# Mutating a minibinder against an autotransporter protein

The target is an autotransporter domain-containing protein from an uncultured Gammaproteobacteria bacterium.

Target sequence: MQKGKFDLSPYARYDISHIKMKATDTLTNSESSTDEALAIGADFNYISDYKGGELTRFVNLEYKSDIRRDGTDYISKNAEQEVTMKLGMDYQVKDTSISVNYERVQATNNKAHSNGIEGSLRWKF

Starting binder: DIRIRIEKTPNALPIAIEIRRGREISRFALYLGVRVEDGVLTIRFRRQFEPIKPGERLSVPPFPPLN

A model of the two together, with the target as the first chain:
Amino acid sequence: MQKGKFDLSPYARYDISHIKMKATDTLTNSESSTDEALAIGADFNYISDYKGGELTRFVNLEYKSDIRRDGTDYISKNAEQEVTMKLGMDYQVKDTSISVNYERVQATNNKAHSNGIEGSLRWKF
Amino acid sequence: DIRIRIEKTPNALPIAIEIRRGREISRFALYLGVRVEDGVLTIRFRRQFEPIKPGERLSVPPFPPLN
């Protein structure tokens, strides 16, 4: 019955993003935006030992709702609420961890979505 | 024909890659970030599968918290 450990971590998060864009190639004026959002979600983790390290297979589900949208950003015009799913794994051994995940962000109005692959390396030195 | 354009961001280096196939032009974002904080080096990449739309500004994905 040697098994990994299941862990569930619910959370809430407040996001504020303030972006100031300077004129570039063809812009004649500067733009800025401030966005505020609230997110709730959960991380589901299955943590096990693998070849002397810790392998975590995880799923994240998150619902995010805009509170304030103040800008001309094309992305922010297409979604007021969105659901995010991440599916991936992380391997930690000694001072190093490597992770990879698939992420899908789905606007609840079905007008926009994003798919992608993310990866990261962390090294405690 | 591949052309690469780099747009300035506060935290990361998004790279727009343009690929031409006949008359179809697709632009893709690749995000690469490096952060050193509290004795931890973090290197992150992300590739979005959907092409960059005309007029779309590249956004910088946040680094995850170290906690």
């Amino acid at each position: 019955m040697q098994k990994g450990k299941f862990d569930l971590s619910p959370y809430a998060r407040y996001d504020i993003s303030h972006i100031k864009m300077k004129a570039t190639d063809t812009l004649t004026n500067s733009e800025s935006s401030t966005d505020e959002a609230l997110a709730i979600g959960a991380d589901f983790n299955y943590i096990s030992d693998y070849k002397g390290g810790e392998l975590t297979r995880f799923v994240n589900l998150e619902y995010k709702s805009d509170i304030r949208r103040d800008g001309t950003d094309y992305i922010s015009k297409n979604a007021e609420q969105e659901v995010t799913m991440k599916l991936g794994m992380d391997y930690q051994v000694k001072d190093t961890s490597i992770s990879v995940n698939y992420e899908r962000v789905q606007a609840t109005n079905n007008k926009a979505h994003s798919n992608g692959i993310e990866g990261s390396l962390r090294w405690k030195f | 024909d591949i052309r690469i354009r780099i747009e300035k961001t506060p935290n990361a280096l998004p790279i727009a890659i343009e690929i031409r196939r006949g008359r179809e032009i697709s632009r893709f974002a690749l995000y690469l970030g490096v952060r050193v904080e509290d004795g931890v080096l973090t290197i992150r990449f992300r590739r979005q599968f959907e092409p960059i739309k005309p007029g779309e500004r590249l956004s910088v994905p946040p680094f995850p918290p170290l906690n």

Every structure and binding effect described here is computed, and none is measured.

## The binder's fourth strand and adjoining loop

Q: With binder Glu50 changed to Lys and Ser59 to Thr, is the target predicted to be held more firmly?

A: No, less firmly. The first mutation reverses a charge on the fourth strand, and the second adds a methyl group in the following loop. Neither design docks reliably, so contacts cannot explain the loss.

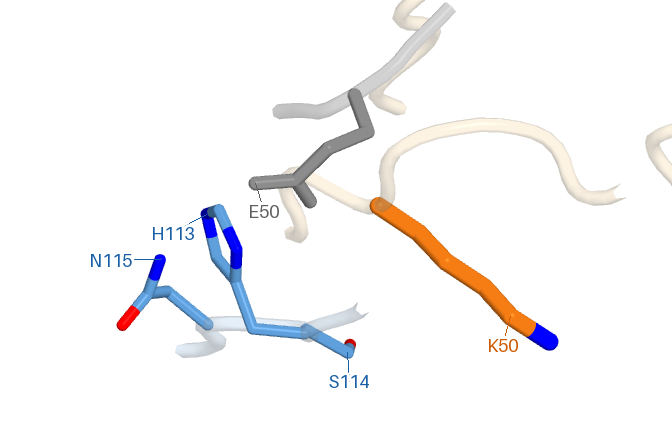
Binder Glu50 to Lys near target His113, Ser114 and Asn115, with the old side chain gray, the new one orange and target residues blue. Each close-up shows one of several predicted models, with close polar atoms joined by dashes; the discussion ignores those that don't recur across predictions.

Q: Is the target expected to be bound less tightly after binder Arg47 to Lys?

A: Yes, less tightly. This strand position stays positive, and without a dependable model of the complex the cause is unclear.

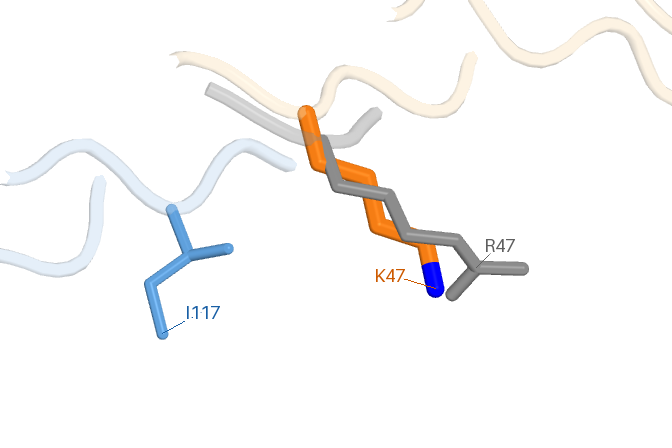
Binder Arg47 to Lys beside target Ile117.

Q: Should I expect binder Val40 to Pro to leave binding intact, or change it?

A: Expect a change for the worse. There is still no reliable placement to inspect, but proline lacks a backbone NH and may disturb the fourth strand.

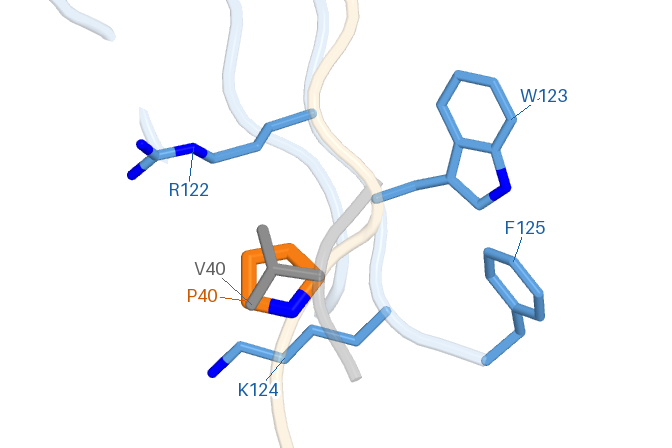
Binder Val40 to Pro near target Arg122, Trp123, Lys124 and Phe125.

Q: Does the binder's Arg47 to Ala mutant lose predicted affinity?

A: No, predicted affinity is about the same. The long, charged side chain seems dispensable, though neither design settles convincingly on the target. The starting binder remains the best design so far.

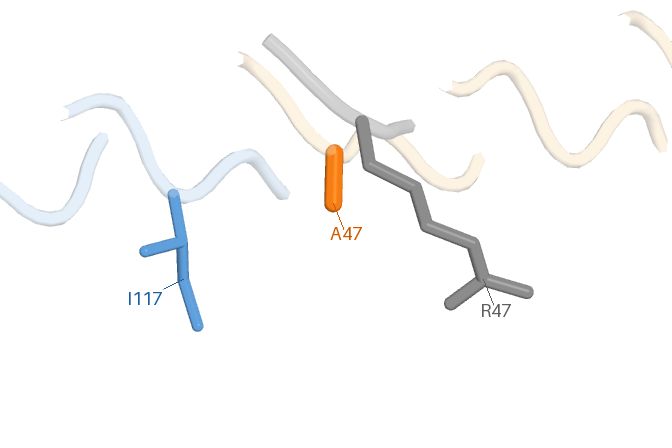
Binder Arg47 to Ala beside target Ile117.

Q: With Ile43 to Leu, Pro51 to Arg, Ile52 to Leu and Lys53 to Arg, is the binder predicted to hold on more firmly?

A: Yes, far more firmly, and all four mutations carry forward. The fourth strand now pairs with a target strand, forming backbone hydrogen bonds from binder Leu43 to target Leu121 and from binder Arg51 to target His113. Binder Arg51 also rests against that histidine, while binder Leu52 grazes target Ala112 and binder Arg53 meets target Asn110. Replacing proline restores a backbone NH and plausibly permits the pairing, but no mutation is tested alone.

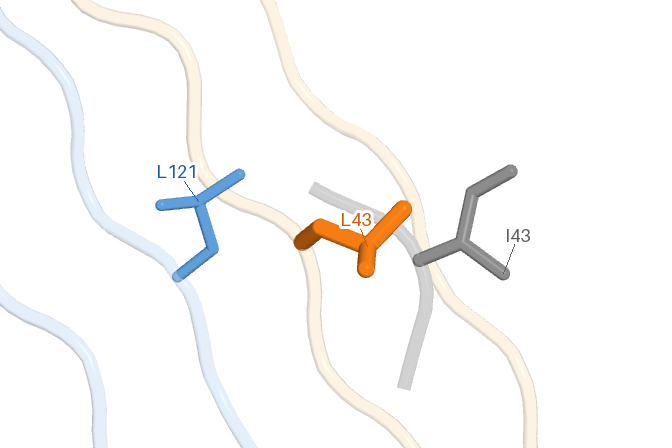
Binder Ile43 to Leu beside target Leu121, with the old binder laid onto the new pose.

## Along the paired strands and into the loop

Q: Is the target expected to be bound less tightly after binder Leu43 to Gln, Gly55 to Ala, Arg57 to Lys and Val60 to Ala?

A: Yes, far less tightly, and reliable docking is lost. Beforehand, binder Leu43 and Gly55 make backbone hydrogen bonds with target Leu121 and Lys77, respectively. Binder Arg57 forms a salt bridge with target Asp35, and binder Val60 leans on target Val105. A more polar strand, a stiffer loop, lysine's more limited hydrogen bonding or reduced packing could each contribute.

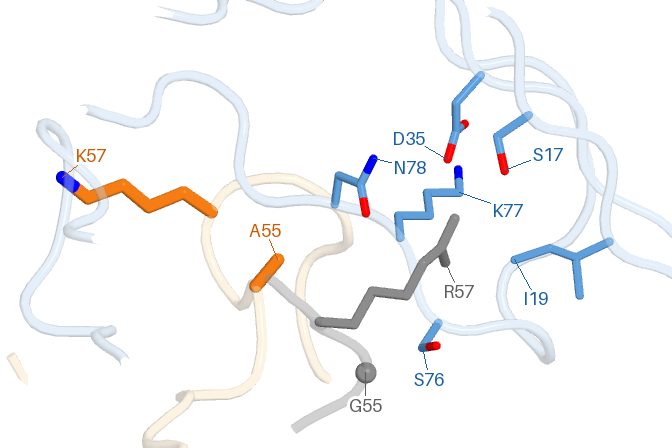
Binder Arg57 to Lys and Gly55 to Ala near target Asp35, Ser76, Lys77 and Asn78, with the mutant laid onto the earlier pose.

Q: Should I expect binder Arg47 to Phe and Arg53 to Leu to leave binding intact, or change it?

A: Expect it to stay roughly intact, and neither mutation is kept. Binder position 47 retains its backbone pairing with target Ile117. Binder position 53 trades contact with target Asn110 for packing and backbone bonding with target Lys111. Backbone bonds need no charged side chain, which may explain the tolerance.

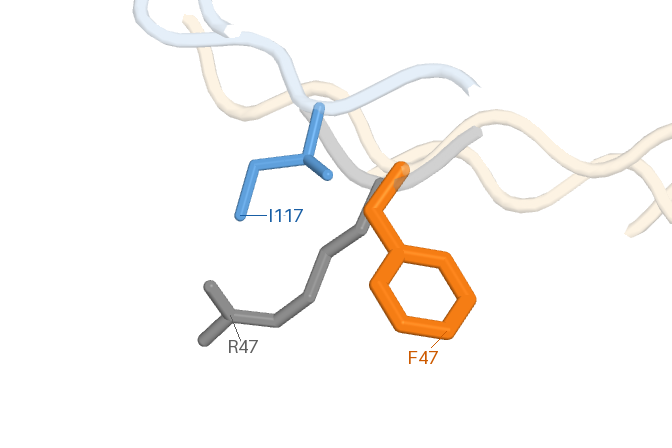
Binder Arg47 to Phe beside target Ile117.

Q: Does the binder lose predicted affinity with Leu41 to Tyr, Leu43 to His, Phe49 to Met and Val60 to Leu?

A: Yes, predicted affinity falls sharply, and the binder's placement becomes uncertain. Previously, binder Leu41, Leu43 and Phe49 pair with target Trp123, Leu121 and Asn115, and binder Val60 touches target Val105. Binder Leu41 also nestles against target Trp123 and Phe125. Polar rings may suit this hydrophobic stretch less than leucines do, though the four effects cannot be separated.

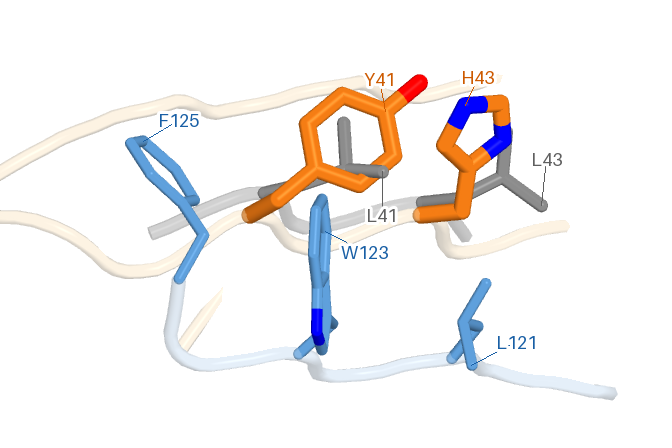
Binder Leu41 to Tyr and Leu43 to His near target Leu121, Trp123 and Phe125.

Q: With Arg57 to Ser and Ser59 to His, is the binder predicted to grip more firmly?

A: No, less firmly. Binder Ser57 still hydrogen-bonds to target Asn78 but cannot replace arginine's salt bridge to target Asp35. Binder His59 keeps serine's bonding to target Glu82, while exchanging a hydrogen bond to target Lys64 for one to Asp66. The missing salt bridge is a plausible cost.

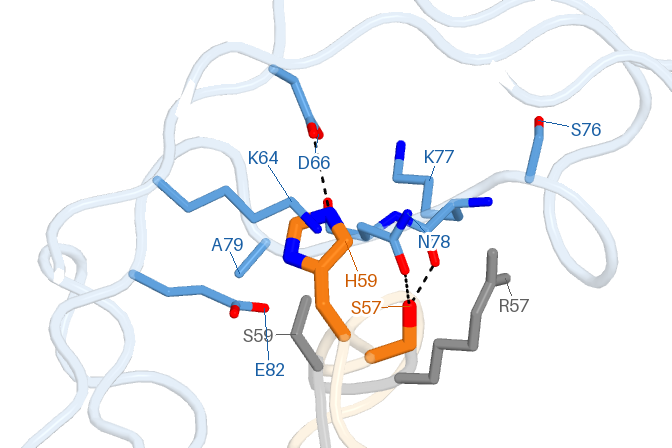
Binder Arg57 to Ser and Ser59 to His near target Lys64, Asp66, Asn78 and Glu82.

Q: Is the target expected to be bound less tightly after binder Glu50 to Leu and Glu56 to Tyr?

A: Yes, less tightly. Binder position 50 touches target Ser114 either way. Binder Tyr56 lies against target Lys111, giving up glutamate's contact with target Ala79 and hydrogen bond to target Asn110. Binder Arg53 also comes close to that lysine, so repulsion may add to the loss.

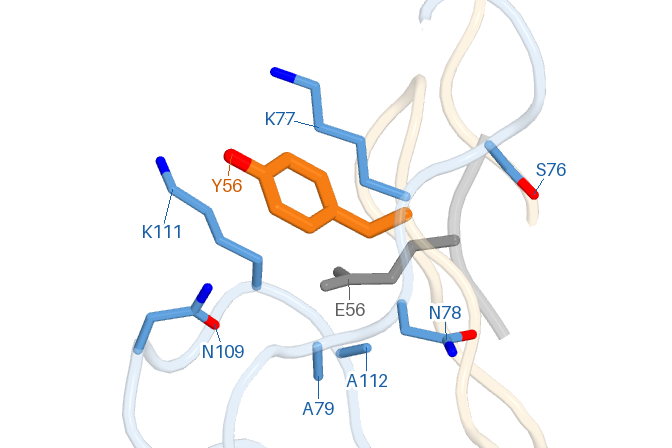
Binder Glu56 to Tyr near target Ala79, Asn109, Lys111 and Ala112.

## The binder's second strand

Q: Should I expect binder Pro14 to Leu to leave binding intact, or change it?

A: Expect a large change for the better, making this the best design so far. Neither residue steadily touches the target. Elsewhere, binder Leu43 gains packing against target Leu121 and the backbone of binder Phe49 bonds to target Ser114, while some loop contacts disappear. The effect is presumably indirect: removing proline may regularize the binder's own sheet.

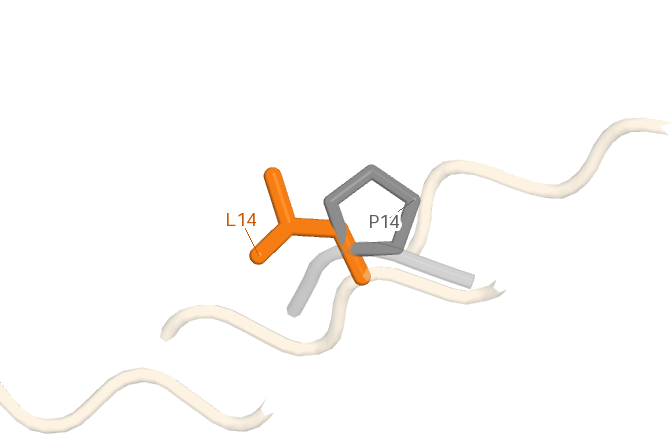
Binder Pro14 to Leu, with no target residue close enough to draw.

## The binder's loop and the strand leading into it

Q: Does the binder lose predicted affinity with Thr42 to Asp, Leu43 to Ile, Leu58 to Pro and Ser59 to Arg?

A: Yes, much predicted affinity is lost. Binder Leu58 sits against target Val105, Ala112, His113 and Ser114, whereas proline makes no lasting contact. Binder Ile43 keeps leucine's contacts. Binder Asp42 gains a salt bridge to target Arg122, and binder Arg59 replaces serine's hydrogen bonds with bridges to target Glu80 and Glu82, but binder Arg44 loses its bridge to target Glu118. The new charge pairs apparently cannot cover the losses.

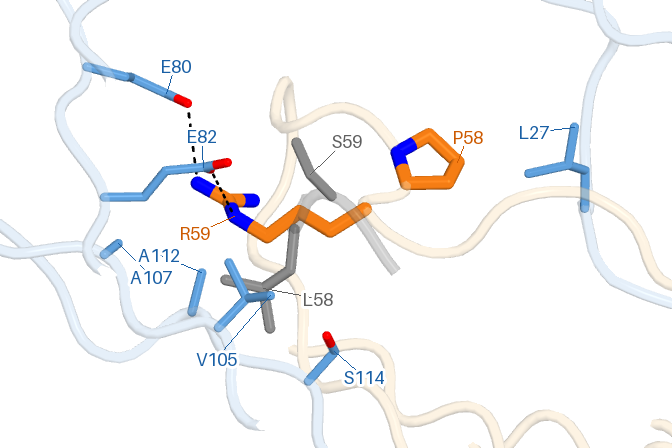
Binder Ser59 to Arg and Leu58 to Pro near target Glu80, Glu82, Val105 and Ala112.

Q: With Leu43 to Ile, Arg44 to Glu, Glu56 to Gln and Leu58 to Pro, is the binder predicted to hold on more firmly?

A: No, far less firmly. Binder Pro58 again leaves the patch around target Val105, and binder Glu44 cannot form a salt bridge with the likewise negative target Glu118. Binder Gln56 only brushes target Ala112, and binder Ser59 loses its hydrogen bonds to target Lys64 and Glu82. This suggests a disturbance that spreads along the loop.

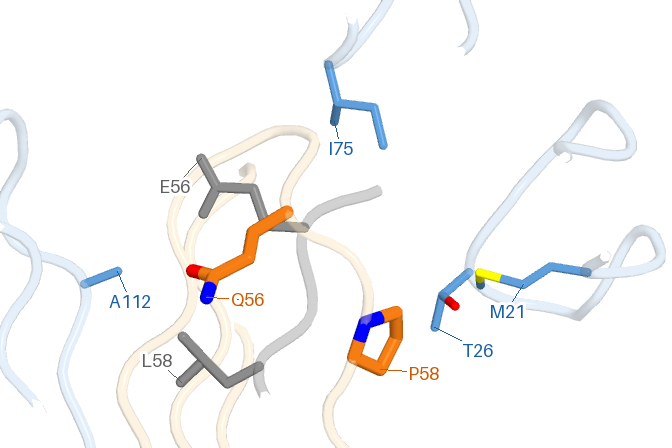
Binder Leu58 to Pro and Glu56 to Gln near target Ile75 and Ala112, with the old binder laid onto the new pose.

Q: Is the target expected to be bound less tightly after binder Leu43 to Ile, Gln48 to Asp, Arg57 to Pro and Leu58 to Thr?

A: Yes, far less tightly. Binder Asp48 lacks glutamine's hydrogen bonds to target Ser114 and Asn115, and binder Pro57 forfeits the salt bridge to target Asp35. Binder Thr58 finds no steady partner, hinting that this position needs leucine's hydrophobic reach as well as a proline-free backbone.

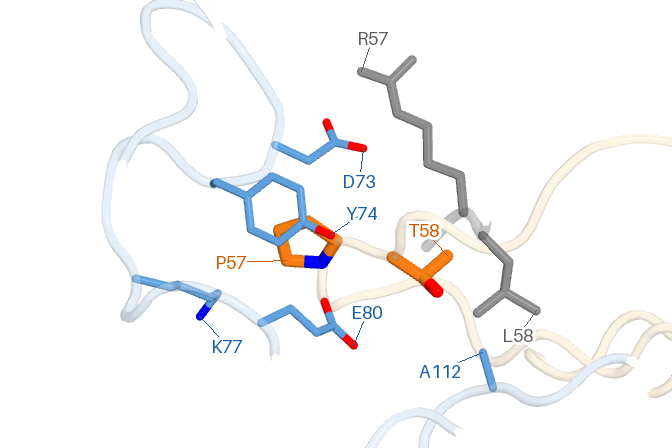
Binder Arg57 to Pro and Leu58 to Thr near target Tyr74, Lys77 and Ala112, with the old binder laid onto the new pose.

Q: Should I expect binder Leu43 to Ile and Ser59 to Arg to leave binding intact, or change it?

A: Expect a change for the worse. Binder Ile43 preserves the contacts with target Leu121. Binder Arg59 forms a salt bridge with target Asp66, but loses serine's side-chain hydrogen bonds and brings positive charge near target Lys64 and Arg69. Binder Leu58 also slips off target Val105. A small, neutral hydroxyl probably suits these mixed charges better.

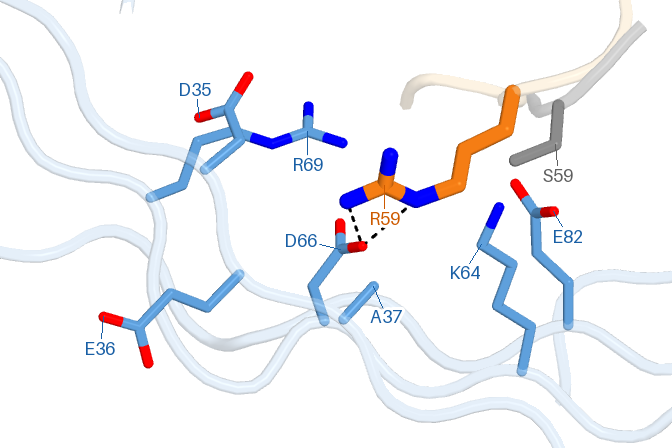
Binder Ser59 to Arg near target Lys64, Asp66, Arg69 and Glu82.

Q: Does the binder lose predicted affinity with Arg47 to Leu and Glu56 to Gln?

A: No, it gains predicted affinity, and both mutations carry forward. Binder Leu47 keeps the backbone pairing with target Ile117. Binder position 56 moves from target Asn110 and Ala112 to hydrogen-bond with target Asn109 and rest against target Lys111, whose backbone now pairs with binder Arg53. The loop may fit better, but glutamate makes the same contacts in the previous mutant, so they are an incomplete explanation and neither mutation earns sole credit.

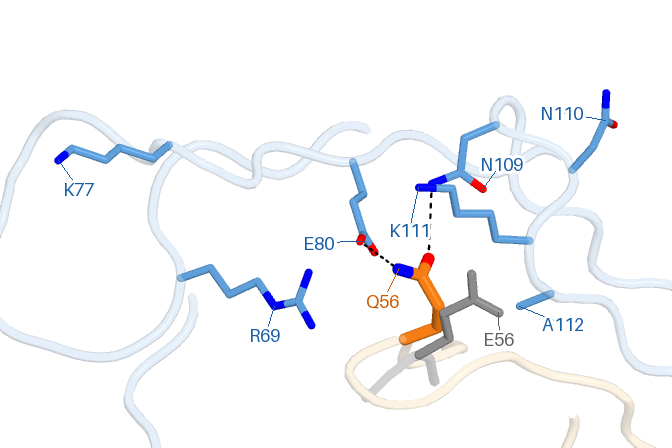
Binder Glu56 to Gln near target Asn109, Asn110, Lys111 and Ala112.

## Charged positions on and around the interface

Q: With Arg23 to Asp, is the binder predicted to hold the target more firmly?

A: No, about as firmly as before, and the mutation is not kept. Neither residue at this loop position stays in contact with the target, which probably explains why reversing the charge matters little.

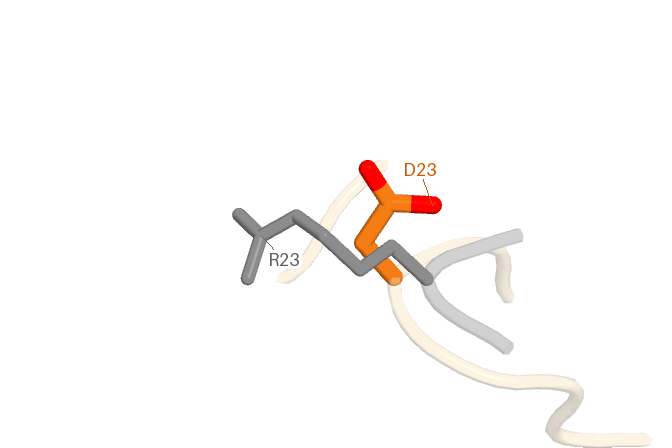
Binder Arg23 to Asp, with no target residue close enough to draw.

Q: Is the target expected to be bound less tightly after binder Arg44 to Tyr?

A: No, about equally tightly, so arginine stays. Tyrosine replaces the salt bridge to target Glu118 with a hydrogen bond and packing, and binder Thr42 gains contact with target Arg122. These exchanges appear to balance.

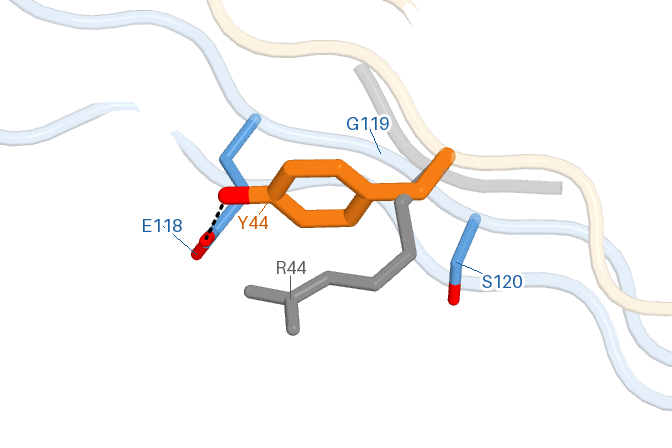
Binder Arg44 to Tyr near target Glu118, Gly119 and Ser120.

Q: Should I expect binder Leu43 to Ile, Gln56 to Glu, Arg57 to Pro and Leu58 to Pro to leave binding intact, or change it?

A: Expect a large change for the worse. The binder shifts, although its position 43 still pairs with target Leu121. Binder Glu56 turns to target Lys77, and neither proline holds a contact. Gone are arginine's salt bridges to target Asp35 and Asp70 and leucine's packing around target Val105. Consecutive prolines probably distort the loop as well as removing those side chains.

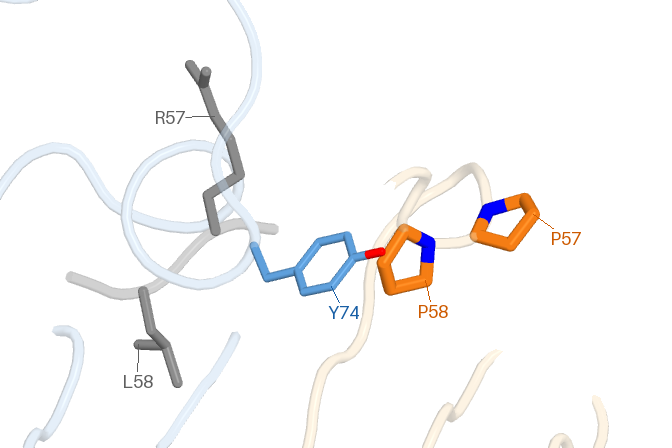
Binder Arg57 to Pro and Leu58 to Pro near target Tyr74, with the old binder laid onto the new pose.

## The whole interface

The best design overall carries Pro14 to Leu, Leu43 in place of Ile, Arg47 to Leu, Pro51 to Arg, Ile52 to Leu, Lys53 to Arg and Glu56 to Gln. It is predicted to bind far better than the start, through a confidently modelled interface.

Final binder: DIRIRIEKTPNALLIAIEIRRGREISRFALYLGVRVEDGVLTLRFRLQFERLRPGQRLSVPPFPPLN

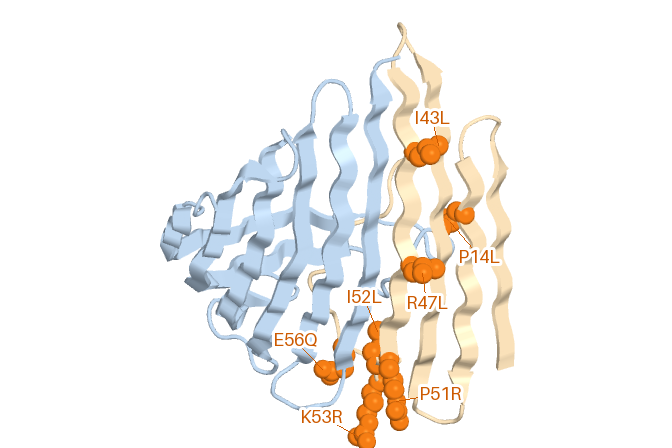
The final complex, with the target pale blue, the binder pale orange and side chains that differ from the start as orange spheres.

The predictions favor a binder whose fourth strand pairs, backbone to backbone, with the target strand from His113 to Trp123. Binder positions 41, 43, 45, 47, 49 and 51 supply that pairing, with leucines at 41 and 43 meeting the target's hydrophobic Trp123, Phe125 and Leu121. Binder position 47 tolerates several side chains, and position 44 can engage target Glu118 with either arginine or tyrosine.

In the binder's loop, the predictions favor arginine at 57 for target Asp35 and Asp70, leucine at 58 for the patch around target Val105, and a small serine at 59 between target Lys64 and Glu82. Glutamine at binder position 56 fits beside target Asn109. These loop preferences are inferred from combined mutations.

The predictions argue against polar replacements at binder positions 41 and 43, bulky residues at 59, and proline in the strands or at 57 and 58. That caution extends to binder position 14, where leucine is strongly favored over proline without any steady contact with the target.